# Designing a minibinder for an Enterococcus acetyltransferase

The target is the [ribosomal protein bS18]-alanine N-acetyltransferase of Enterococcus. Its site spans several strands and neighbouring loops and helices, mixing charged side chains with hydrophobic patches.

Target sequence: MYYSKEELPTRQAAKKLWRICDHSYDHGSPWTEKQFDVDLAQETSHYLVLIKEGKWIGFVSYHLVLDEVEITHVVIRKECQQKGYGSQLIDQLIQRVNEQDACQVFLEVRTSNVYAQNLYERKGFNAINRRKKYYSNPQEDGIVMCLTVKEVKQ

Starting 94-residue binder: MKVESLEDLKRILKEALKDGSPERMFRLLAELLEIAAEQRVPEFFYLLEPMIRIFGYRYGDESSEQFYELEEVALEVYRELFGDDEDQWPRVEP

This is the structural model for those sequences.
């Protein structure tokens, strides 16, 4: 059900990820297919893809550098949105990065995207910083959010 | 400072995390970026760019701006050295 990048068909992964983004964002995919290919090849990149009965529902992608995680995408196909899949993907991400001994998880989100901000807050993320004019098309500030992932034992 | 591999780079960054000073971290990251440019190793940039952004997140607003500016420099230097893929480090849209 949830697949890592190593479990994906190598030649089609970038195209399928790109297609999810292109059909989910109002202005099309923020990354090109080639940019997905480059990112998939990075040692530090990780992907969790939700596939049900052959249908690619959505994915979360992130970089793990040392013990720090930066989320790069949280994307659900438009027709599959608001059915709890985004929440499930974030739960799987949190479980996975904890198994990878991550300490903190960061993401950036548009100030206007209150829906996503509320989802992340319910998962334990807190706003920690604001980047002025970070996003384009349209131009908008970004909110930096952080989740601290701690081991159960001291 | 000698950087011969990605593992050297990771080790240097890991040791620097123990100190925590924004000024020291900025100088270190800028020095490592220069080394990556001199050695023309694209893999060093792939590690350094997200680390620059992550350190920007850790510090307060005043300190974080210099790291975001350094991130833009890293992208520009990469483009100058390795050519045509101006969009190789796109903005995150979660």
């Amino acid at each position: 059900m949830y697949y890592s990048k190593e479990e994906l068909p190598t030649r089609q992964a970038a195209k399928k990820l790109w297609r999810i983004c292109d059909h989910s964002y109002d202005h099309g995919s923020p990354w090109t297919e080639k940019q997905f290919d480059v990112d998939l090849a990075q040692e530090t990149s990780h992907y969790l893809v939700l596939i049900k009965e052959g249908k690619w529902i959505g994915f979360v992608s992130y970089h793990l550098v040392l013990d720090e995680v930066e989320i790069t995408h949280v994307v659900i196909r438009k027709e599959c949105q608001q059915k709890g899949y985004g929440s499930q993907l974030i739960d799987q991400l949190i479980q996975r990065v904890n198994e990878q001994d991550a300490c903190q998880v960061f993401l950036e989100v548009r100030t206007s995207n209150v829906y996503a901000q509320n989802l992340y807050e319910r998962k334990g993320f807190n706003a920690i910083n604001r980047r002025k004019k970070y996003y384009s098309n349209p131009q908008e500030d970004g909110i930096v959010m952080c989740l601290t992932v701690k081991e159960v034992k001291q | 400072m000698k950087v011969e591999s990605l593992e050297d780079l990771k080790r240097i960054l890991k040791e620097a995390l123990k100190d925590g000073s924004p000024e020291r971290m900025f100088r270190l990251l800028a020095e490592l970026l220069e080394i990556a440019a001199e050695q023309r190793v694209p893999e060093f940039f792939y590690l350094l760019e997200p680390m620059i952004r992550i350190f920007g997140y850790r510090y307060g607003d005043e300190s974080s701006e210099q790291f975001y500016e350094l991130e833009e420099v890293a992208l520009e230097v990469y483009r100058e050295l390795f050519g045509d893929d101006e969009d190789q480090w796109p903005r995150v849209e979660p």

All structures and binding changes here are computed, and none has been checked by measurement.

## Mutant 1: Y68->F and V92->F

In binder helix 4, Y68 hydrogen-bonds to target N129 and touches R131. In the binder's tail, V92 rests on target T72. If the starting design acquires both substitutions, which way would binding move?

Prediction: Probably nowhere, so the start remains the running best. F68 loses the hydrogen bond while F92 adds contact with target I71 and E108, possibly offsetting it.

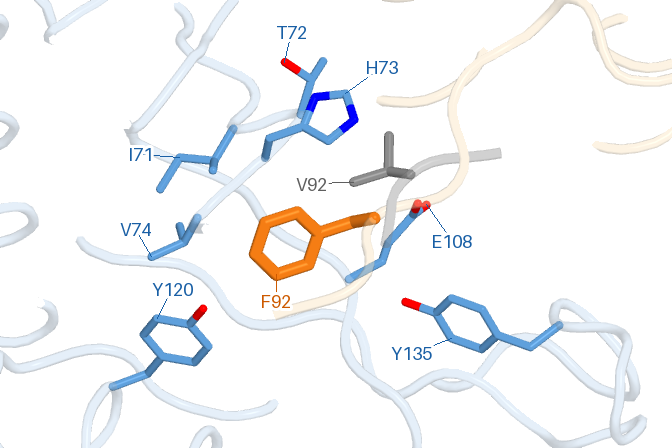
V92->F near target I71, T72 and E108, with the old side chain gray, the new one orange and target residues blue. Dashes in these pictures mark polar contacts in a single prediction; a bond that most other predictions lack is treated as absent in the text.

## Mutant 2: D61->N and E93->L

Binder D61, in helix 4, grazes target N129. Tail residue E93 touches target P30 and Y135 and forms a salt bridge with R110. What's the binding verdict?

Prediction: Indifferent, and neither substitution is kept. N61 stays marginal. L93 loses the salt bridge but gains a backbone hydrogen bond with target T72, which may compensate.

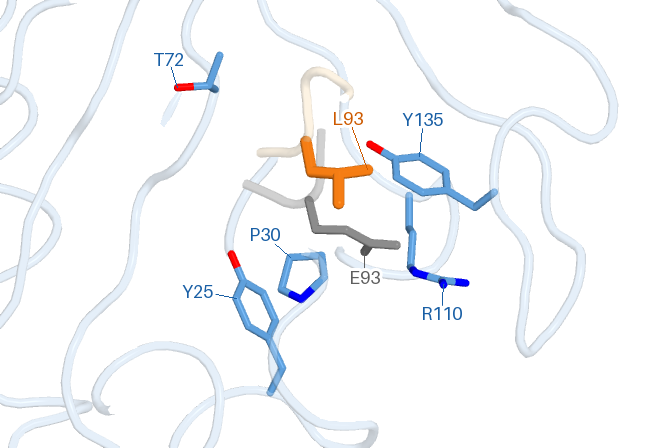
E93->L beside target P30, T72 and R110.

## Mutant 3: R58->K and P94->A

Binder R58, in helix 3, pairs with target E68, and the binder's terminal P94 lies against target E108. Is this mutant tighter or looser than the running best?

Prediction: Much tighter, and it becomes the running best. K58 keeps the salt bridge and adds target F106. A94 nestles among target V74, L107 and Y120 and bonds backbone to backbone with E108. Alanine has the backbone NH that proline lacks, a plausible advantage, though neither substitution is tested alone.

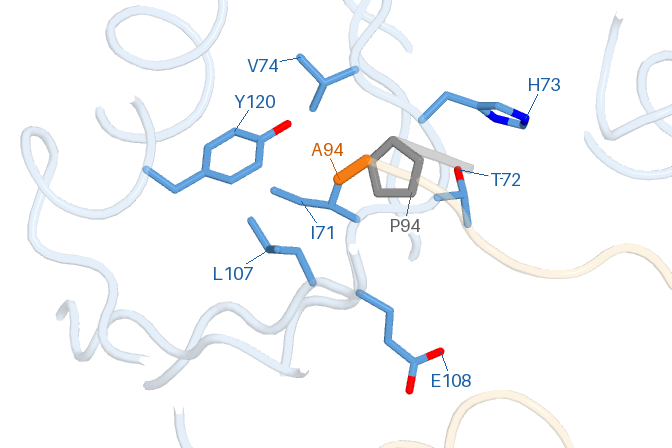
P94->A among target V74, L107, E108 and Y120.

## Mutant 4: P90->V and A94->S

Tail residue P90 touches target W31 and Q35, while A94 occupies its hydrophobic pocket. True or false: this mutant and the running best bind about equally?

Prediction: False; it binds worse and is dropped. V90 retains only target W31. S94 hydrogen-bonds to the target E108 backbone but loses the pocket contacts, perhaps because a hydroxyl suits nonpolar surroundings poorly.

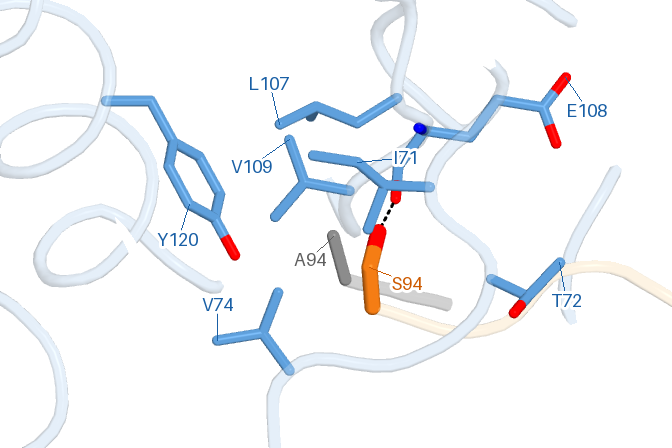
A94->S near target V74, L107 and E108.

## Mutant 5: R53->Q and K58->E

In helix 3, R53 and K58 form salt bridges with target E70 and E68, respectively. Would these substitutions be worth keeping?

Prediction: No, binding declines sharply. No reliable bound arrangement emerges, so the new contacts are unknown. Removing two positive charges and adding a negative one probably suits this acidic patch badly.

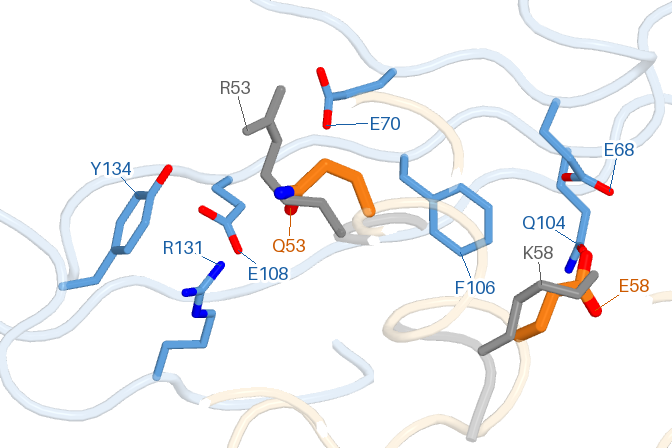
R53->Q and K58->E laid onto the earlier design's pose, near target E68 and E70.

## Mutant 6: R91->H and E93->P

Tail residue R91 contacts target W31, Y134 and Y135. E93 pairs with target R110, and its backbone bonds to target Y25 and T72. Would you expect the substitutions to destabilise the complex?

Prediction: Yes, most likely, so they are dropped. H91 only brushes target E70 and Y134, and P93 touches just Y134. Proline's rigid backbone and missing NH may disrupt the tail's hydrogen bonding.

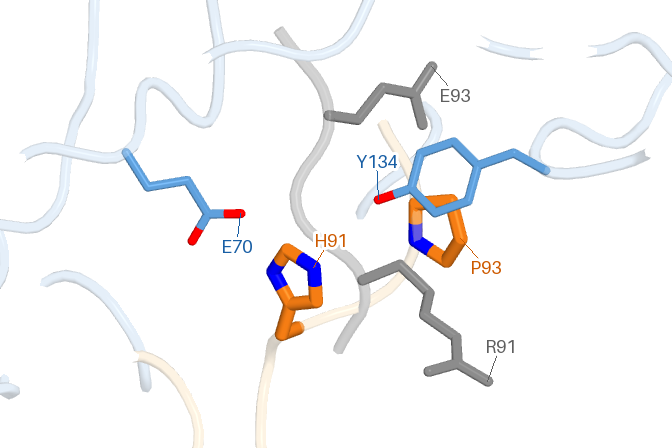
R91->H and E93->P near target E70 and Y134, with the old binder laid onto the new pose.

## Mutant 7: R53->Q and Y68->F

Binder R53 pairs with target E70, and Y68 contacts target N129 and R131. If the running best acquires both substitutions, where would binding go?

Prediction: Downward, most likely, so the running best stands. Q53 still touches target E70 and hydrogen-bonds to R131, while F68 has no lasting contact. The lost salt bridge is a likely cost.

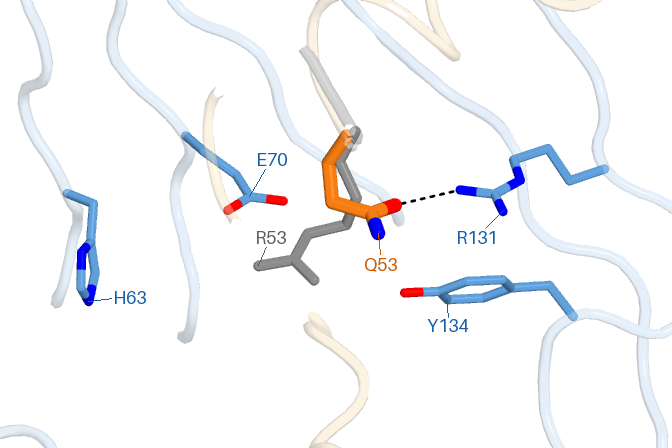
R53->Q beside target E70 and R131.

## Mutant 8: Q88->E and A94->F

In the tail, Q88 bonds through its backbone to target Q35, and A94 sits against target V74, L107 and Y120. What's the verdict on this pair?

Prediction: Unfavorable; binding weakens and the pair is discarded. E88 keeps its bond. F94 now meets target V74, Y115, A116 and L119 and loses the backbone bond with E108, suggesting that the ring is too large for alanine's niche.

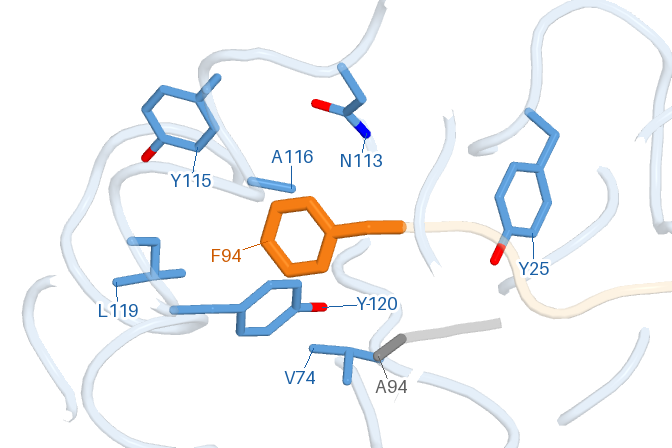
A94->F near target V74, Y115, A116 and L119, with the old binder laid onto the new pose.

## Mutant 9: R53->Q and V92->F

Binder R53 pairs with target E70. V92 touches target T72 and E108 and makes backbone bonds to Y134 and Y135. Is the mutant a tighter or a looser binder?

Prediction: Much looser, and it is dropped. F92 keeps those bonds and reaches target W31 and E70. Q53 trades the salt bridge for a hydrogen bond to target R131, and binder Y68 loses its contacts. These losses probably outweigh the added packing.

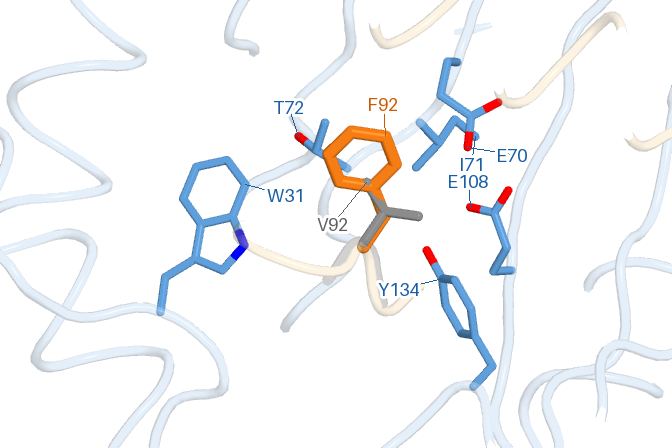
V92->F among target W31, E70 and T72.

## Mutant 10: P50->V and E86->D

Binder P50, in helix 3, rests on target V65, and loop residue E86 on target T32. True or false: binding stays about the same?

Prediction: False; the mutant binds better and becomes the running best. V50 covers target H63 as well as V65, D86 only skims target T32, and binder Y57 regains a hydrogen bond to target E70. Valine may improve packing and helix geometry, though its effect cannot be separated from that of D86.

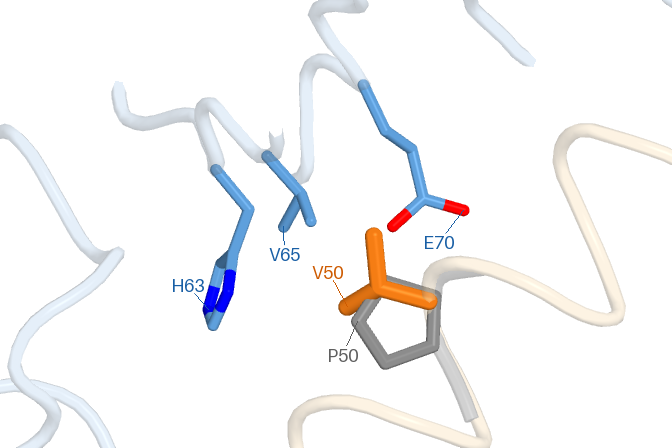
P50->V beside target H63, V65 and E70.

## Mutant 11: K14->R and Y68->F

Binder K14, in helix 1, leans on target L66, while Y68 contacts target N129 and R131. Would these substitutions be worth adopting?

Prediction: Not especially; binding barely changes and neither is kept. R14 still touches target L66, and F68 target R131. The tyrosine's hydrogen bond appears dispensable.

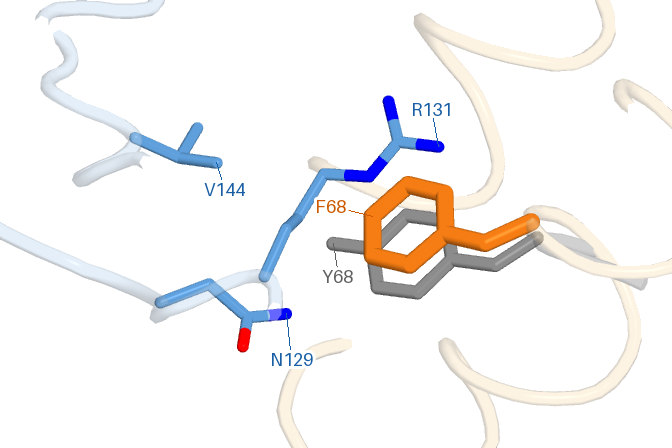
Y68->F near target N129 and R131.

## Mutant 12: L17->K and V92->F

Binder L17, in helix 1, scarcely reaches target L66, and V92 lies against target T72, E108 and Y134. Would you expect a less stable complex?

Prediction: No, stability likely stays the same, and the running best is unchanged. K17 forms salt bridges with target D67 and E68, and F92 meets target W31, E70 and T72. The contacts do not explain the lack of gain.

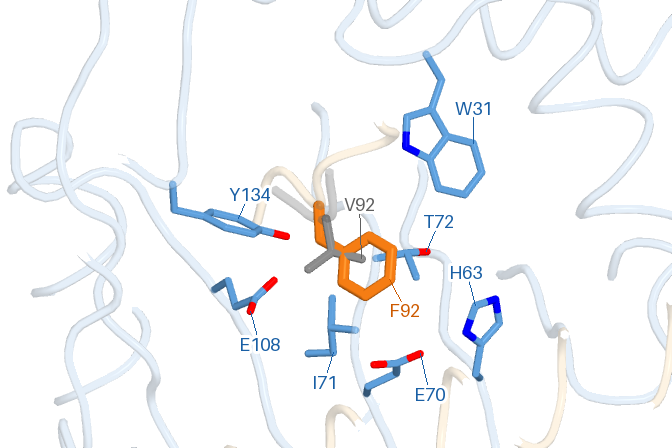
V92->F near target W31, E70, T72 and Y134.

## Mutant 13: R53->Y and Y68->H

Binder R53 holds its salt bridge to target E70, and Y68 its hydrogen bond to target N129. Which way would binding move with both replaced?

Prediction: Steeply downward, most likely, so the mutant is dropped. Y53 touches target E70 and F106 and hydrogen-bonds to E108, while binder Y57 loses its bonds to both glutamates. H68 hardly reaches target N129. The new tyrosine may displace Y57 as well as removing a charge.

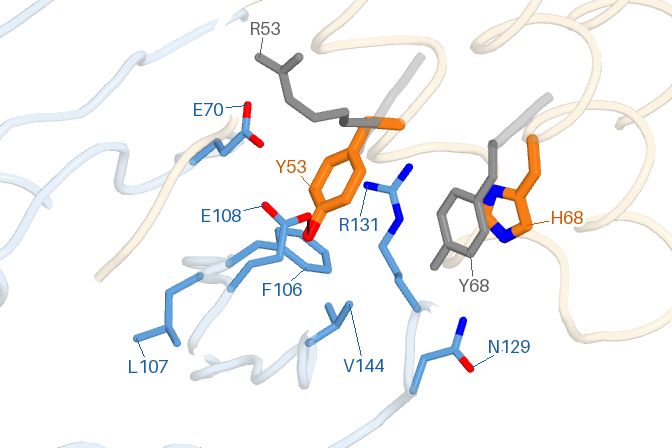
R53->Y and Y68->H with target E70, F106, E108 and N129.

## Mutant 14: R53->Q and R91->K

Binder R53 pairs with target E70, and R91 contacts target W31, Y134 and Y135. What's the binding verdict here?

Prediction: Unfavorable; binding is weaker and neither substitution stays. Q53 makes only faint contact with target E70, and K91 keeps target W31 and Y134 but loses Y135. The missing salt bridge is again a likely cause.

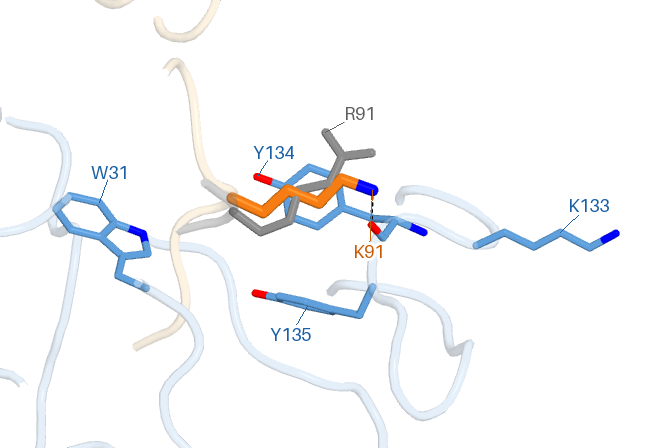
R91->K beside target W31, Y134 and Y135.

## Mutant 15: Y57->Q and E71->L

Binder Y57, in helix 3, hydrogen-bonds to target E70 and E108 and lies on F106 and V144. Binder E71, in helix 4, pairs with target R131. Is this mutant tighter or looser than the running best?

Prediction: Far looser, and it is discarded. Q57 still contacts target F106, V144 and E108 but not E70, and L71 finds no steady partner. Losing the ring and losing the salt bridge may both contribute.

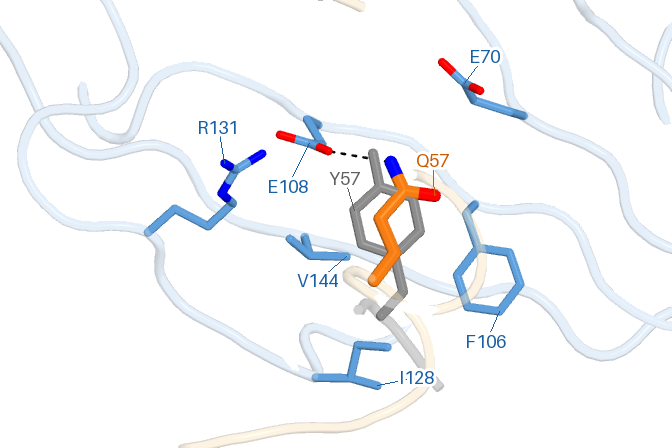
Y57->Q among target E70, F106, E108 and V144.

## What does this target want from a binder?

The overall best is mutant 10, which carries P50->V, R58->K, E86->D and P94->A and is predicted to bind far better than the start.

Final sequence: MKVESLEDLKRILKEALKDGSPERMFRLLAELLEIAAEQRVPEFFYLLEVMIRIFGYKYGDESSEQFYELEEVALEVYRELFGDDDDQWPRVEA

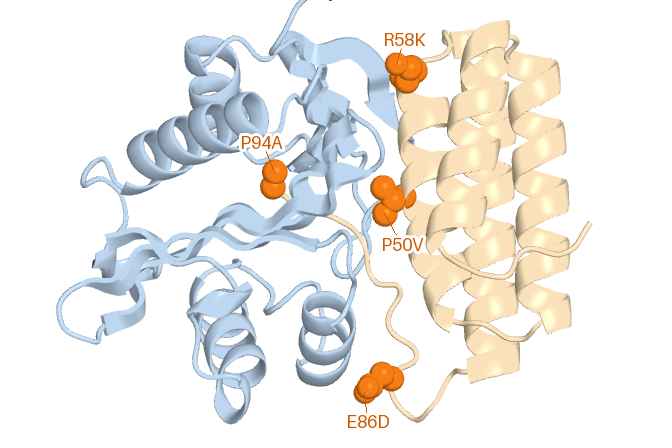
The final complex, with the target pale blue, the binder pale orange and the substituted side chains as orange spheres.

Along binder helix 3, the predictions favor positive residues at 53 and 58 facing target E70 and E68, valine at 50 over target H63 and V65, and tyrosine at 57. In helix 4, they favor keeping glutamate at 71 opposite target R131. In the tail, they favor a backbone able to hydrogen-bond and a small nonpolar residue at 94. Phenylalanine appears tolerated at binder positions 68 and 92, without evident benefit.

The predictions disfavor proline at binder position 93, serine or phenylalanine at 94 and, most consistently, losing the positive charge at 53. Because every mutant pairs two substitutions, these preferences remain inferences.